# Substitutions in a minibinder against a YtzH-like protein

The target is a YtzH-like protein from Bacillaceae.

Target sequence: MPLTSKDQLHILYDLLSEQSEVCQGSISECQQIQRLVHSLLSKEDVTNKEVLDLLPDIYHYGRQGELAEDLSQHISNHTTHLQQWTNSIQASNDS

Starting binder: SKELLEVLLKAYRALRNGSVSPKEKEEIRKKLIAFGFSPSEARNIFKGKEGMKFFRALLVEFLD

Co-folded model of the target and the binder:
Amino acid sequence: MPLTSKDQLHILYDLLSEQSEVCQGSISECQQIQRLVHSLLSKEDVTNKEVLDLLPDIYHYGRQGELAEDLSQHISNHTTHLQQWTNSIQASNDS
Amino acid sequence: SKELLEVLLKAYRALRNGSVSPKEKEEIRKKLIAFGFSPSEARNIFKGKEGMKFFRALLVEFLD
Repeated sequence: MPLTSKDQLHILYDLLSEQSEVCQGSISECQQIQRLVHSLLSKEDVTNKEVLDLLPDIYHYGRQGELAEDLSQHISNHTTHLQQWTNSIQASNDS
Repeated sequence: SKELLEVLLKAYRALRNGSVSPKEKEEIRKKLIAFGFSPSEARNIFKGKEGMKFFRALLVEFLD
């Protein structure tokens, strides 16, 4: 049984929410974000347009975090985006 | 493997909801050890937020 898109969105929410809350993270977490977004974009069962439109931006955020010299600063610079992204994901996935 | 994925998902969902009994924790620990995780890894997964991070990293490996 594969990971469902609902499970993947829960994991993505938790990753982004935790980074937003503490402004700390790891290279591994940035890689997890990228892999989750890639998987979600590869699946055709994510139909919420608002979420679909956000996924490329979240992927870029993860990629830039992986490459950042100061990951905590990268996260801090995106706090508003992270809050907007997580709110949208939660609204779509918890219904 | 499918069995490992099911154990990891069960554990992650239970930790997210905050509803893991001591008996469930021991069952999850034993299954993880049976799959080859060290006793130290299996012991640490229920300490604070470390368990959530542990299961997330592993679950992502089952993507695709």

All structures and binding effects here are computed, and would need testing at the bench.

1. Binder Glu6 goes to Ile and Arg13 to Lys in helix 1, and Leu59 to Gly in helix 4. Glu6 grazes target Met1, Arg13 pairs with target Asp7, and Leu59 rests on target Leu3 and Ile11. This form is predicted to grip far less tightly than the starting design, our incumbent. No reliable pose emerges, perhaps because glycine removes a hydrophobic contact and loosens the helix.

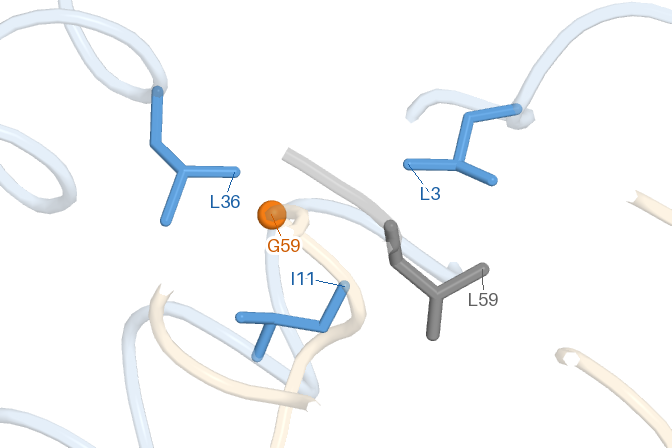
Leu59 to Gly overlaid on the incumbent's pose, with the old side chain gray, the new residue orange, and target Leu3, Ile11 and Leu36 blue. Here and below, any dashes link polar atoms that lie close in one sampled model; the text counts only contacts that most of the models share.

2. Leu5 to Tyr, Leu9 to Phe and Tyr12 to Arg alter helix 1. The leucines cover target Pro2, Leu3 and Asp7, while Tyr12 touches target Ile11 and hydrogen-bonds to Asp14. In this model, the mutant appears much worse at binding. It cannot be placed with confidence; the larger rings may crowd the target's N-terminus, and arginine may replace an aromatic face poorly.

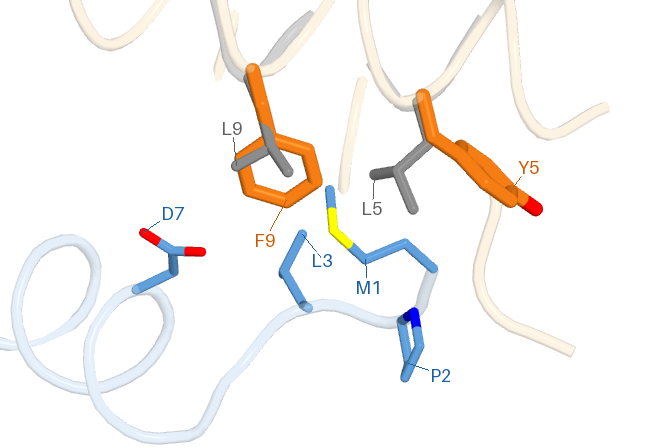
Leu5 to Tyr and Leu9 to Phe overlaid on the incumbent's pose, beside target Met1, Pro2, Leu3 and Asp7.

3. Leu5 goes to Pro, Arg16 to Lys and Glu61 to Arg. Leu5 touches target Pro2 and Leu3; Arg16 (helix 1) and Glu61 (helix 4) form salt bridges to target Asp14 and Arg35 respectively. The mutant is expected to be far less able to bind. Lys16 keeps its bridge, but Pro5 loses contact and Arg61 only brushes target Arg35. Helix distortion and charge repulsion are plausible causes.

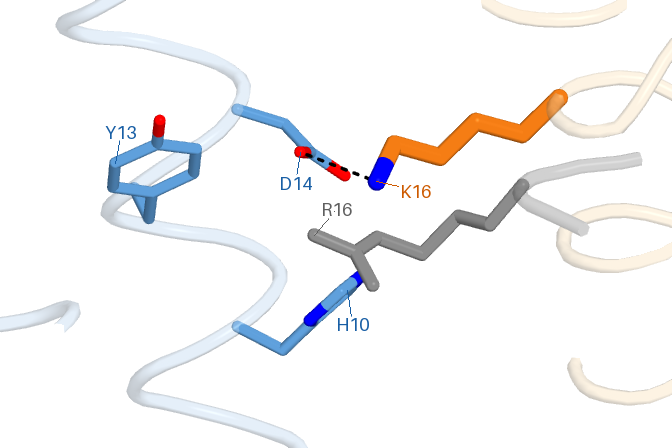
Arg16 to Lys beside target His10, Tyr13 and Asp14.

4. Arg16 goes to Glu, Arg56 to Met and Leu63 to Phe. Arg16 pairs with target Asp14. Arg56, in helix 4, lies across target Ile11 and Leu15 and pairs with Glu18. Leu63, in the terminal loop, nestles among target Leu3, Gln8, Arg35, Leu36 and Ser39. The predicted takeaway is that binding deteriorates sharply. No dependable pose remains, plausibly because two positive charges facing an acidic surface are gone.

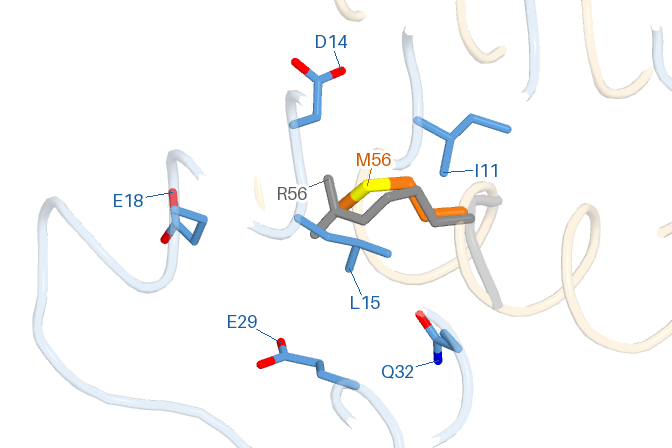
Arg56 to Met with target Ile11, Leu15, Glu18 and their neighbours.

5. Tyr12 goes to His, Met52 to Tyr and Glu61 to Gln. Tyr12 engages target Ile11 and Asp14, Met52 (helix 4) skims that aspartate, and Glu61 pairs with target Arg35. The modelled effect is a severe impairment. His12 keeps the hydrogen bond but leaves target Ile11, and Gln61 forms no salt bridge. Lost packing and lost charge pairing may both contribute.

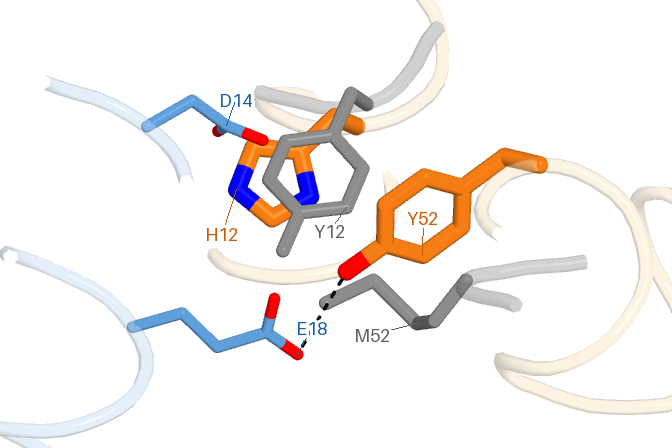
Tyr12 to His and Met52 to Tyr near target Asp14 and Glu18, with the old binder overlaid on the new pose.

6. The same residues, facing target Ile11, Asp14 and Arg35, change differently: Tyr12 to Phe, Met52 to Phe and Glu61 to Asn. This form is computed to hold the target much less tightly. Phe12 still touches target Ile11, and Asn61 hydrogen-bonds to target Arg35, but target Asp14 loses its bonds to binder positions 12 and 16. Alongside mutant 5, this suggests that tyrosine's ring and hydroxyl both matter.

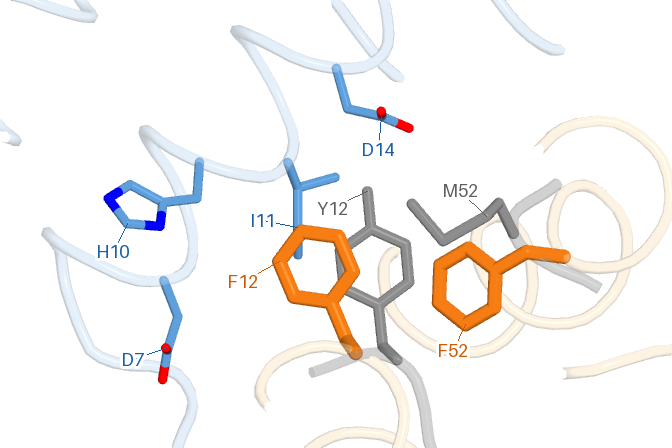
Tyr12 to Phe and Met52 to Phe with target Asp7, His10, Ile11 and Asp14.

7. Lys2 goes to Arg, Arg56 to Met and Leu63 to Tyr. Lys2 (helix 1) grazes target Met1, Arg56 pairs with target Glu18, and Leu63 sits against target Leu36 and its neighbours. In the model, the binder comes out far worse. There is no trustworthy pose; methionine cannot make the salt bridge, and tyrosine may be too bulky.

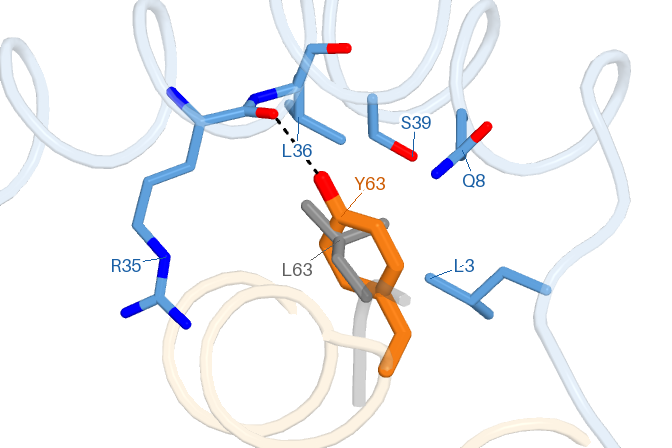
Leu63 to Tyr among target Leu3, Gln8, Arg35, Leu36 and Ser39.

8. Leu5 to Tyr, Arg16 to Lys and Glu61 to Tyr replace a residue lying on target Pro2 and Leu3, and the partners of target Asp14 and Arg35. The mutant is expected to be less able to bind. Lys16 retains its bridge, but Tyr5 misses target Leu3 and Tyr61 makes only a backbone hydrogen bond with target Arg35. Packing also thins at binder Leu9, Tyr12 and Leu63, so small losses may accumulate.

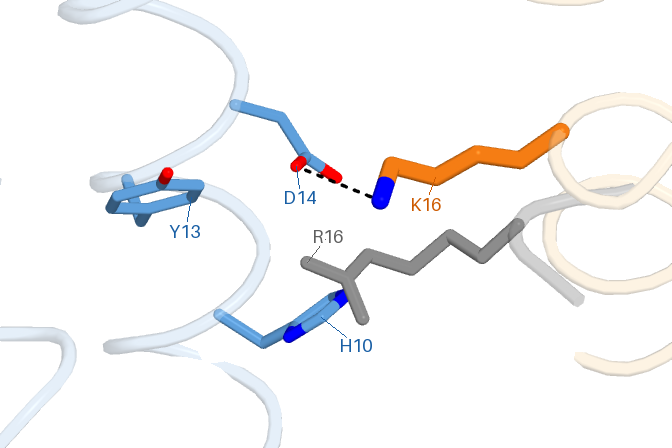
Arg16 to Lys facing target His10, Tyr13 and Asp14.

9. Helix 4 takes Met52 to Arg, Val60 to Ser and Glu61 to Tyr. Met52 skims target Asp14, Val60 sits against target Gln32, Arg35 and Leu36, and Glu61 pairs with that arginine. The upshot is a steep fall in predicted binding. No convincing pose appears, possibly because small, polar serine cannot replace valine's hydrophobic contact.

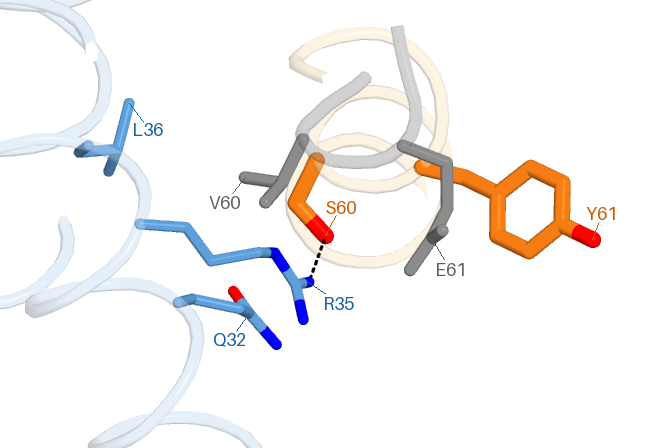
Val60 to Ser and Glu61 to Tyr beside target Gln32, Arg35 and Leu36.

10. Glu6 goes to Ser, Lys53 to Arg and Glu61 to Lys. Glu6 grazes target Met1, Lys53 (helix 4) scarcely reaches target Glu18 and Glu29, and Glu61 pairs with target Arg35. The prediction is a probable wash, so the incumbent stays. Arg53 gains a salt bridge to target Glu18 while position 61 loses one, and the effects may cancel.

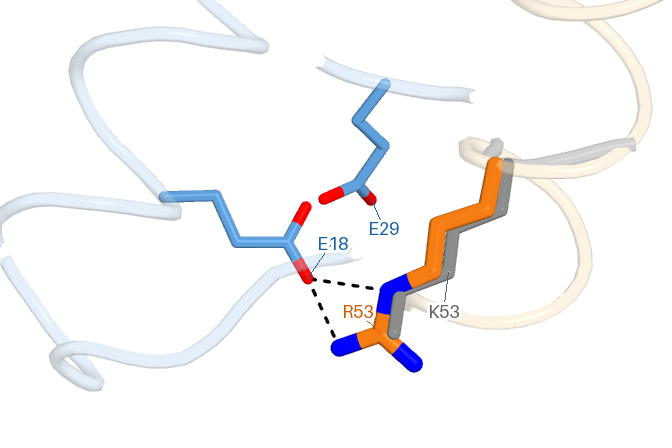
Lys53 to Arg near target Glu18 and Glu29.

11. Lys2 goes to Glu, Arg13 to Tyr and Lys53 to Arg. The lysines only brush the target, while Arg13 pairs with target Asp7. This form is predicted to grip more tightly, and becomes the incumbent with all three substitutions. Glu2 hydrogen-bonds to the backbone of target Met1, binder Tyr13 packs against and hydrogen-bonds to target Asp7 and His10, and Arg53 pairs with target Glu18. These additions, made with Glu61 intact, may share the credit.

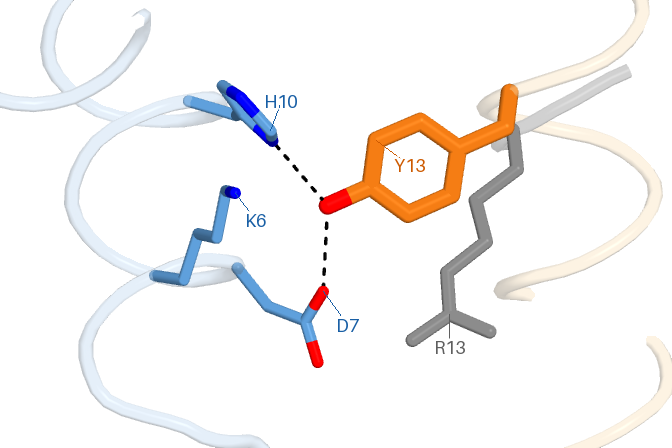
Arg13 to Tyr beside target Lys6, Asp7 and His10.

12. Glu6 goes to Lys, Arg16 to Glu and Glu61 to Ile. Glu6 now has no stable partner, while Arg16 and Glu61 pair with target Asp14 and Arg35. In this model, binding appears worse. Lys6 reaches target Met1, but both bridges vanish and Glu16 sits close to target Asp14, which probably repels it.

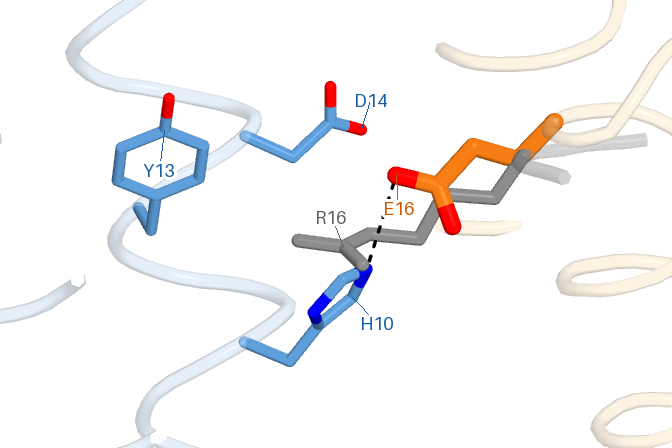
Arg16 to Glu beside target His10, Tyr13 and Asp14.

13. Glu6 goes to Trp, Arg16 to Val and Arg56 to His. Glu6 is unengaged, Arg16 pairs with target Asp14, and Arg56 now bridges target Glu18 and Glu29. The mutant is expected to be much less able to bind. Trp6 finds no partner, and Val16 and His56 touch the target without salt bridges, suggesting that packing alone is insufficient here.

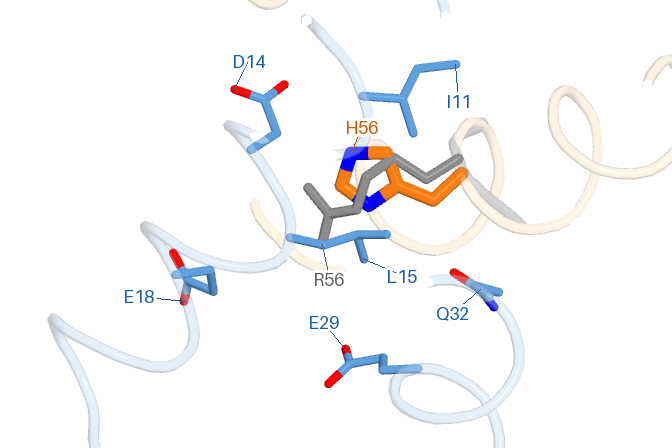
Arg56 to His with target Ile11, Asp14, Leu15, Glu18, Glu29 and Gln32.

14. Binder Tyr13 goes to Ser, Leu59 to Met and Glu61 to Ala. The tyrosine engages target Asp7 and His10, the leucine target Leu3 and Ile11, and the glutamate target Arg35. The takeaway is that computed binding deteriorates. Met59 preserves leucine's contacts, so the likelier cost is that Ser13 and Ala61 are too short to hold their partners.

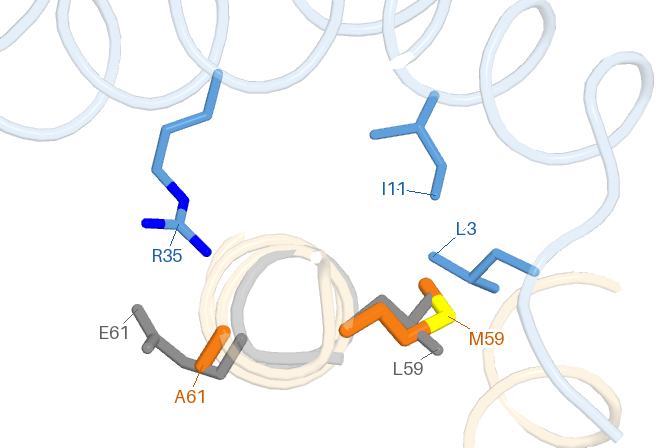
Leu59 to Met and Glu61 to Ala with target Leu3, Ile11 and Arg35.

15. Leu5 goes to Ala, Ala42 to Val and Lys49 to Arg. Leu5 covers target Pro2 and Leu3, Ala42 (helix 3) has no lasting target contact, and Lys49 (helix 4) leans on target Glu18. The modelled effect is an improvement, and all three pass into the new incumbent. Ala5 touches only target Pro2, Val42 stays unengaged, and binder Glu2 loses its hydrogen bond. Arg49 adds a salt bridge to target Glu21, a plausible source of the gain, though it is not tested alone.

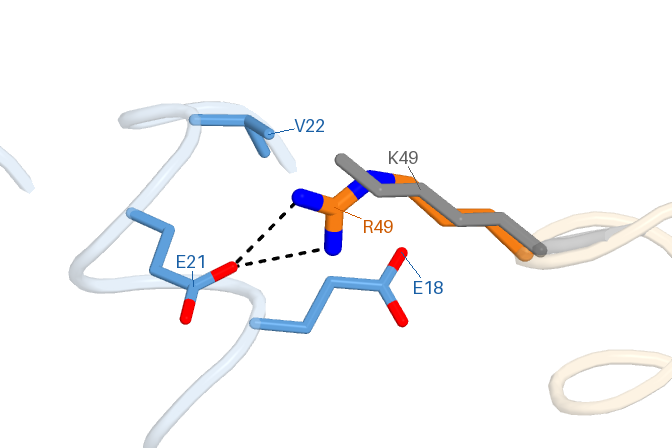
Lys49 to Arg near target Glu18, Glu21 and Val22.

16. Near the binder's C-terminus, Ala57 goes to Leu, Glu61 to Asp and Asp64 to Phe. Ala57 grazes target Gln32, Glu61 pairs with target Arg35, and Asp64 brushes target Met1. This form is predicted to grip far less tightly. Asp61 keeps the bridge and both larger side chains make only glancing contact, so the contacts do not explain the drop.

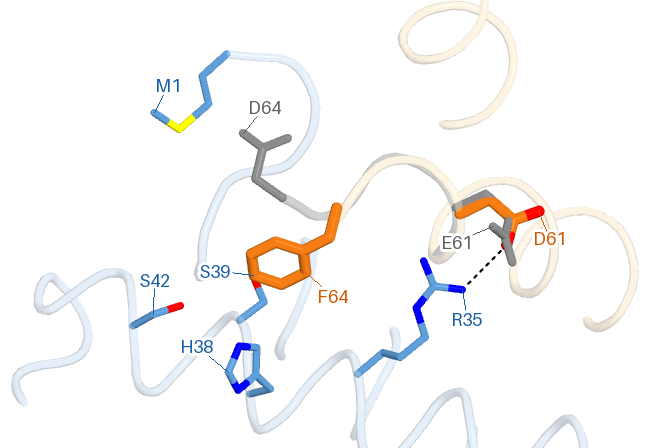
Asp64 to Phe and Glu61 to Asp with target Met1, Arg35, His38, Ser39 and Ser42.

17. Binder Tyr13 goes to Lys, Leu58 to Glu and Leu63 to Val. The tyrosine engages target Asp7 and His10, Leu58 (helix 4) has no regular target partner, and Leu63 touches target Gln8, Arg35, Leu36 and Ser39. In this model, binding appears about the same, and the incumbent stays. Lys13 pairs with target Asp7, while Val63 keeps most of the packing and adds a backbone hydrogen bond with target Arg35, perhaps offsetting what is lost.

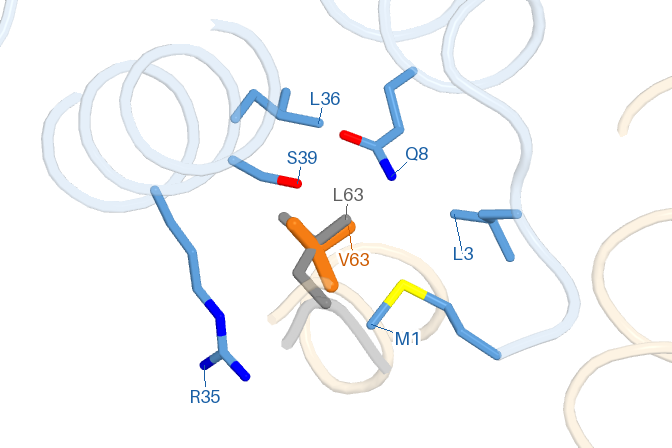
Leu63 to Val among target Gln8, Arg35, Leu36, Ser39 and their neighbours.

18. Tyr12 goes to Ser, Arg56 to Thr and Leu63 to Val. Tyr12 engages target Ile11 and Asp14, Arg56 bridges target Glu18 and Glu29, and Leu63 nestles by target Leu36. The mutant is expected to bind far more weakly. Ser12 hydrogen-bonds to target His10 instead, Thr56 makes no bridges, and Val63 loses its packing. Since mutant 17 tolerates Val63, the other two substitutions are the likelier causes.

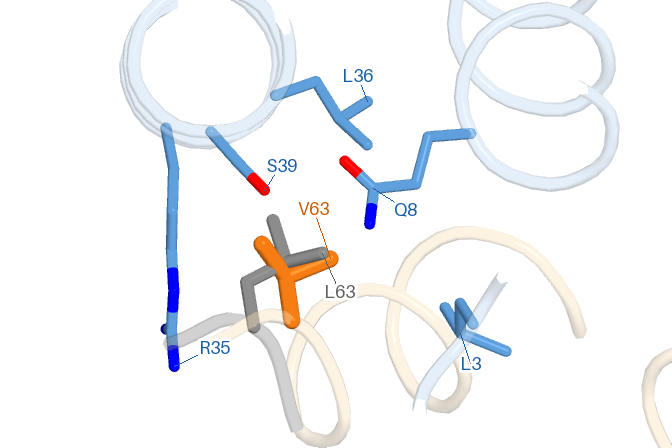
Leu63 to Val with target Leu3, Gln8, Arg35, Leu36 and Ser39.

19. Tyr12 goes to Arg, Arg56 to Phe and Val60 to Met. The first two cover target Ile11 and bond to nearby acids, while Val60 meets target Gln32, Arg35 and Leu36. The upshot is a large loss of predicted binding. No reliable pose results; phenylalanine cannot pair with the target's glutamates, and losing Tyr12 probably compounds the damage.

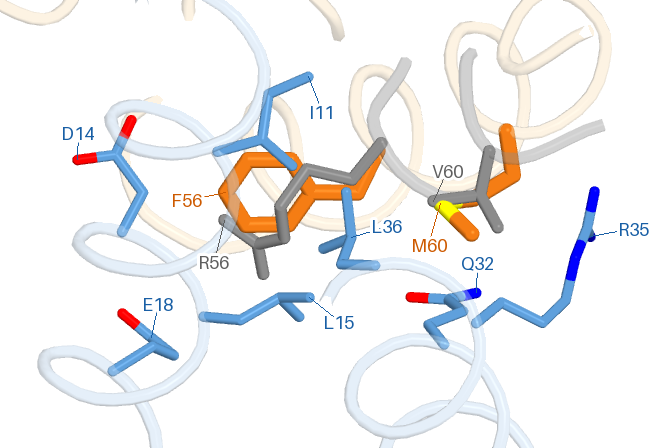
Arg56 to Phe and Val60 to Met with target Ile11, Asp14, Leu15, Glu18, Gln32, Arg35 and Leu36.

The best design overall is mutant 15, which has a confidently modelled interface and is predicted to bind better than the start. It carries Lys2 to Glu, Leu5 to Ala, Arg13 to Tyr, Ala42 to Val, Lys49 to Arg and Lys53 to Arg.

Final binder: SEELAEVLLKAYYALRNGSVSPKEKEEIRKKLIAFGFSPSEVRNIFKGREGMRFFRALLVEFLD

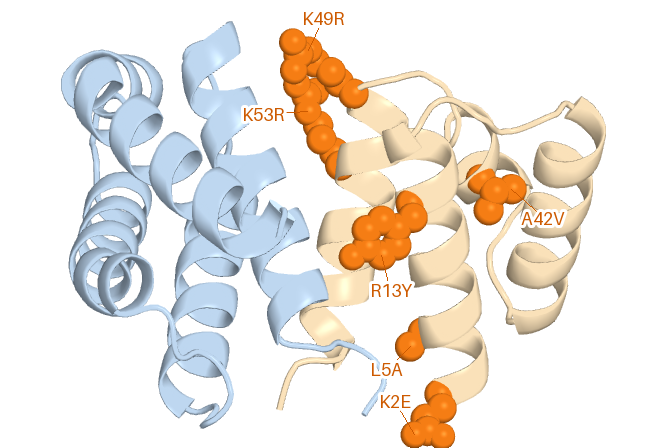
The final complex, with the target pale blue, the binder pale orange and the substituted side chains as orange spheres.

The predictions favor a binder that meets the target's acidic surface with long, positive side chains: Arg16 for target Asp14, Arg49 for target Glu21, and Arg53 and Arg56 for target Glu18 and Glu29. They also favor Tyr12, which both covers target Ile11 and hydrogen-bonds to Asp14. Binder position 13 seems to need enough reach to engage target Asp7, as tyrosine and lysine do. Aliphatic side chains suit binder Leu59, against target Leu3 and Ile11, and Val60 and Leu63, around target Leu36. Binder Glu61 complements target Arg35, though its loss can apparently be offset.

Because the substitutions come in threes, these preferences are inferences. The predictions argue against replacing binder Tyr12, removing the positive charge at 16 or 56, putting proline or glycine in the contact helices, making position 60 polar, or placing an aromatic ring at 63.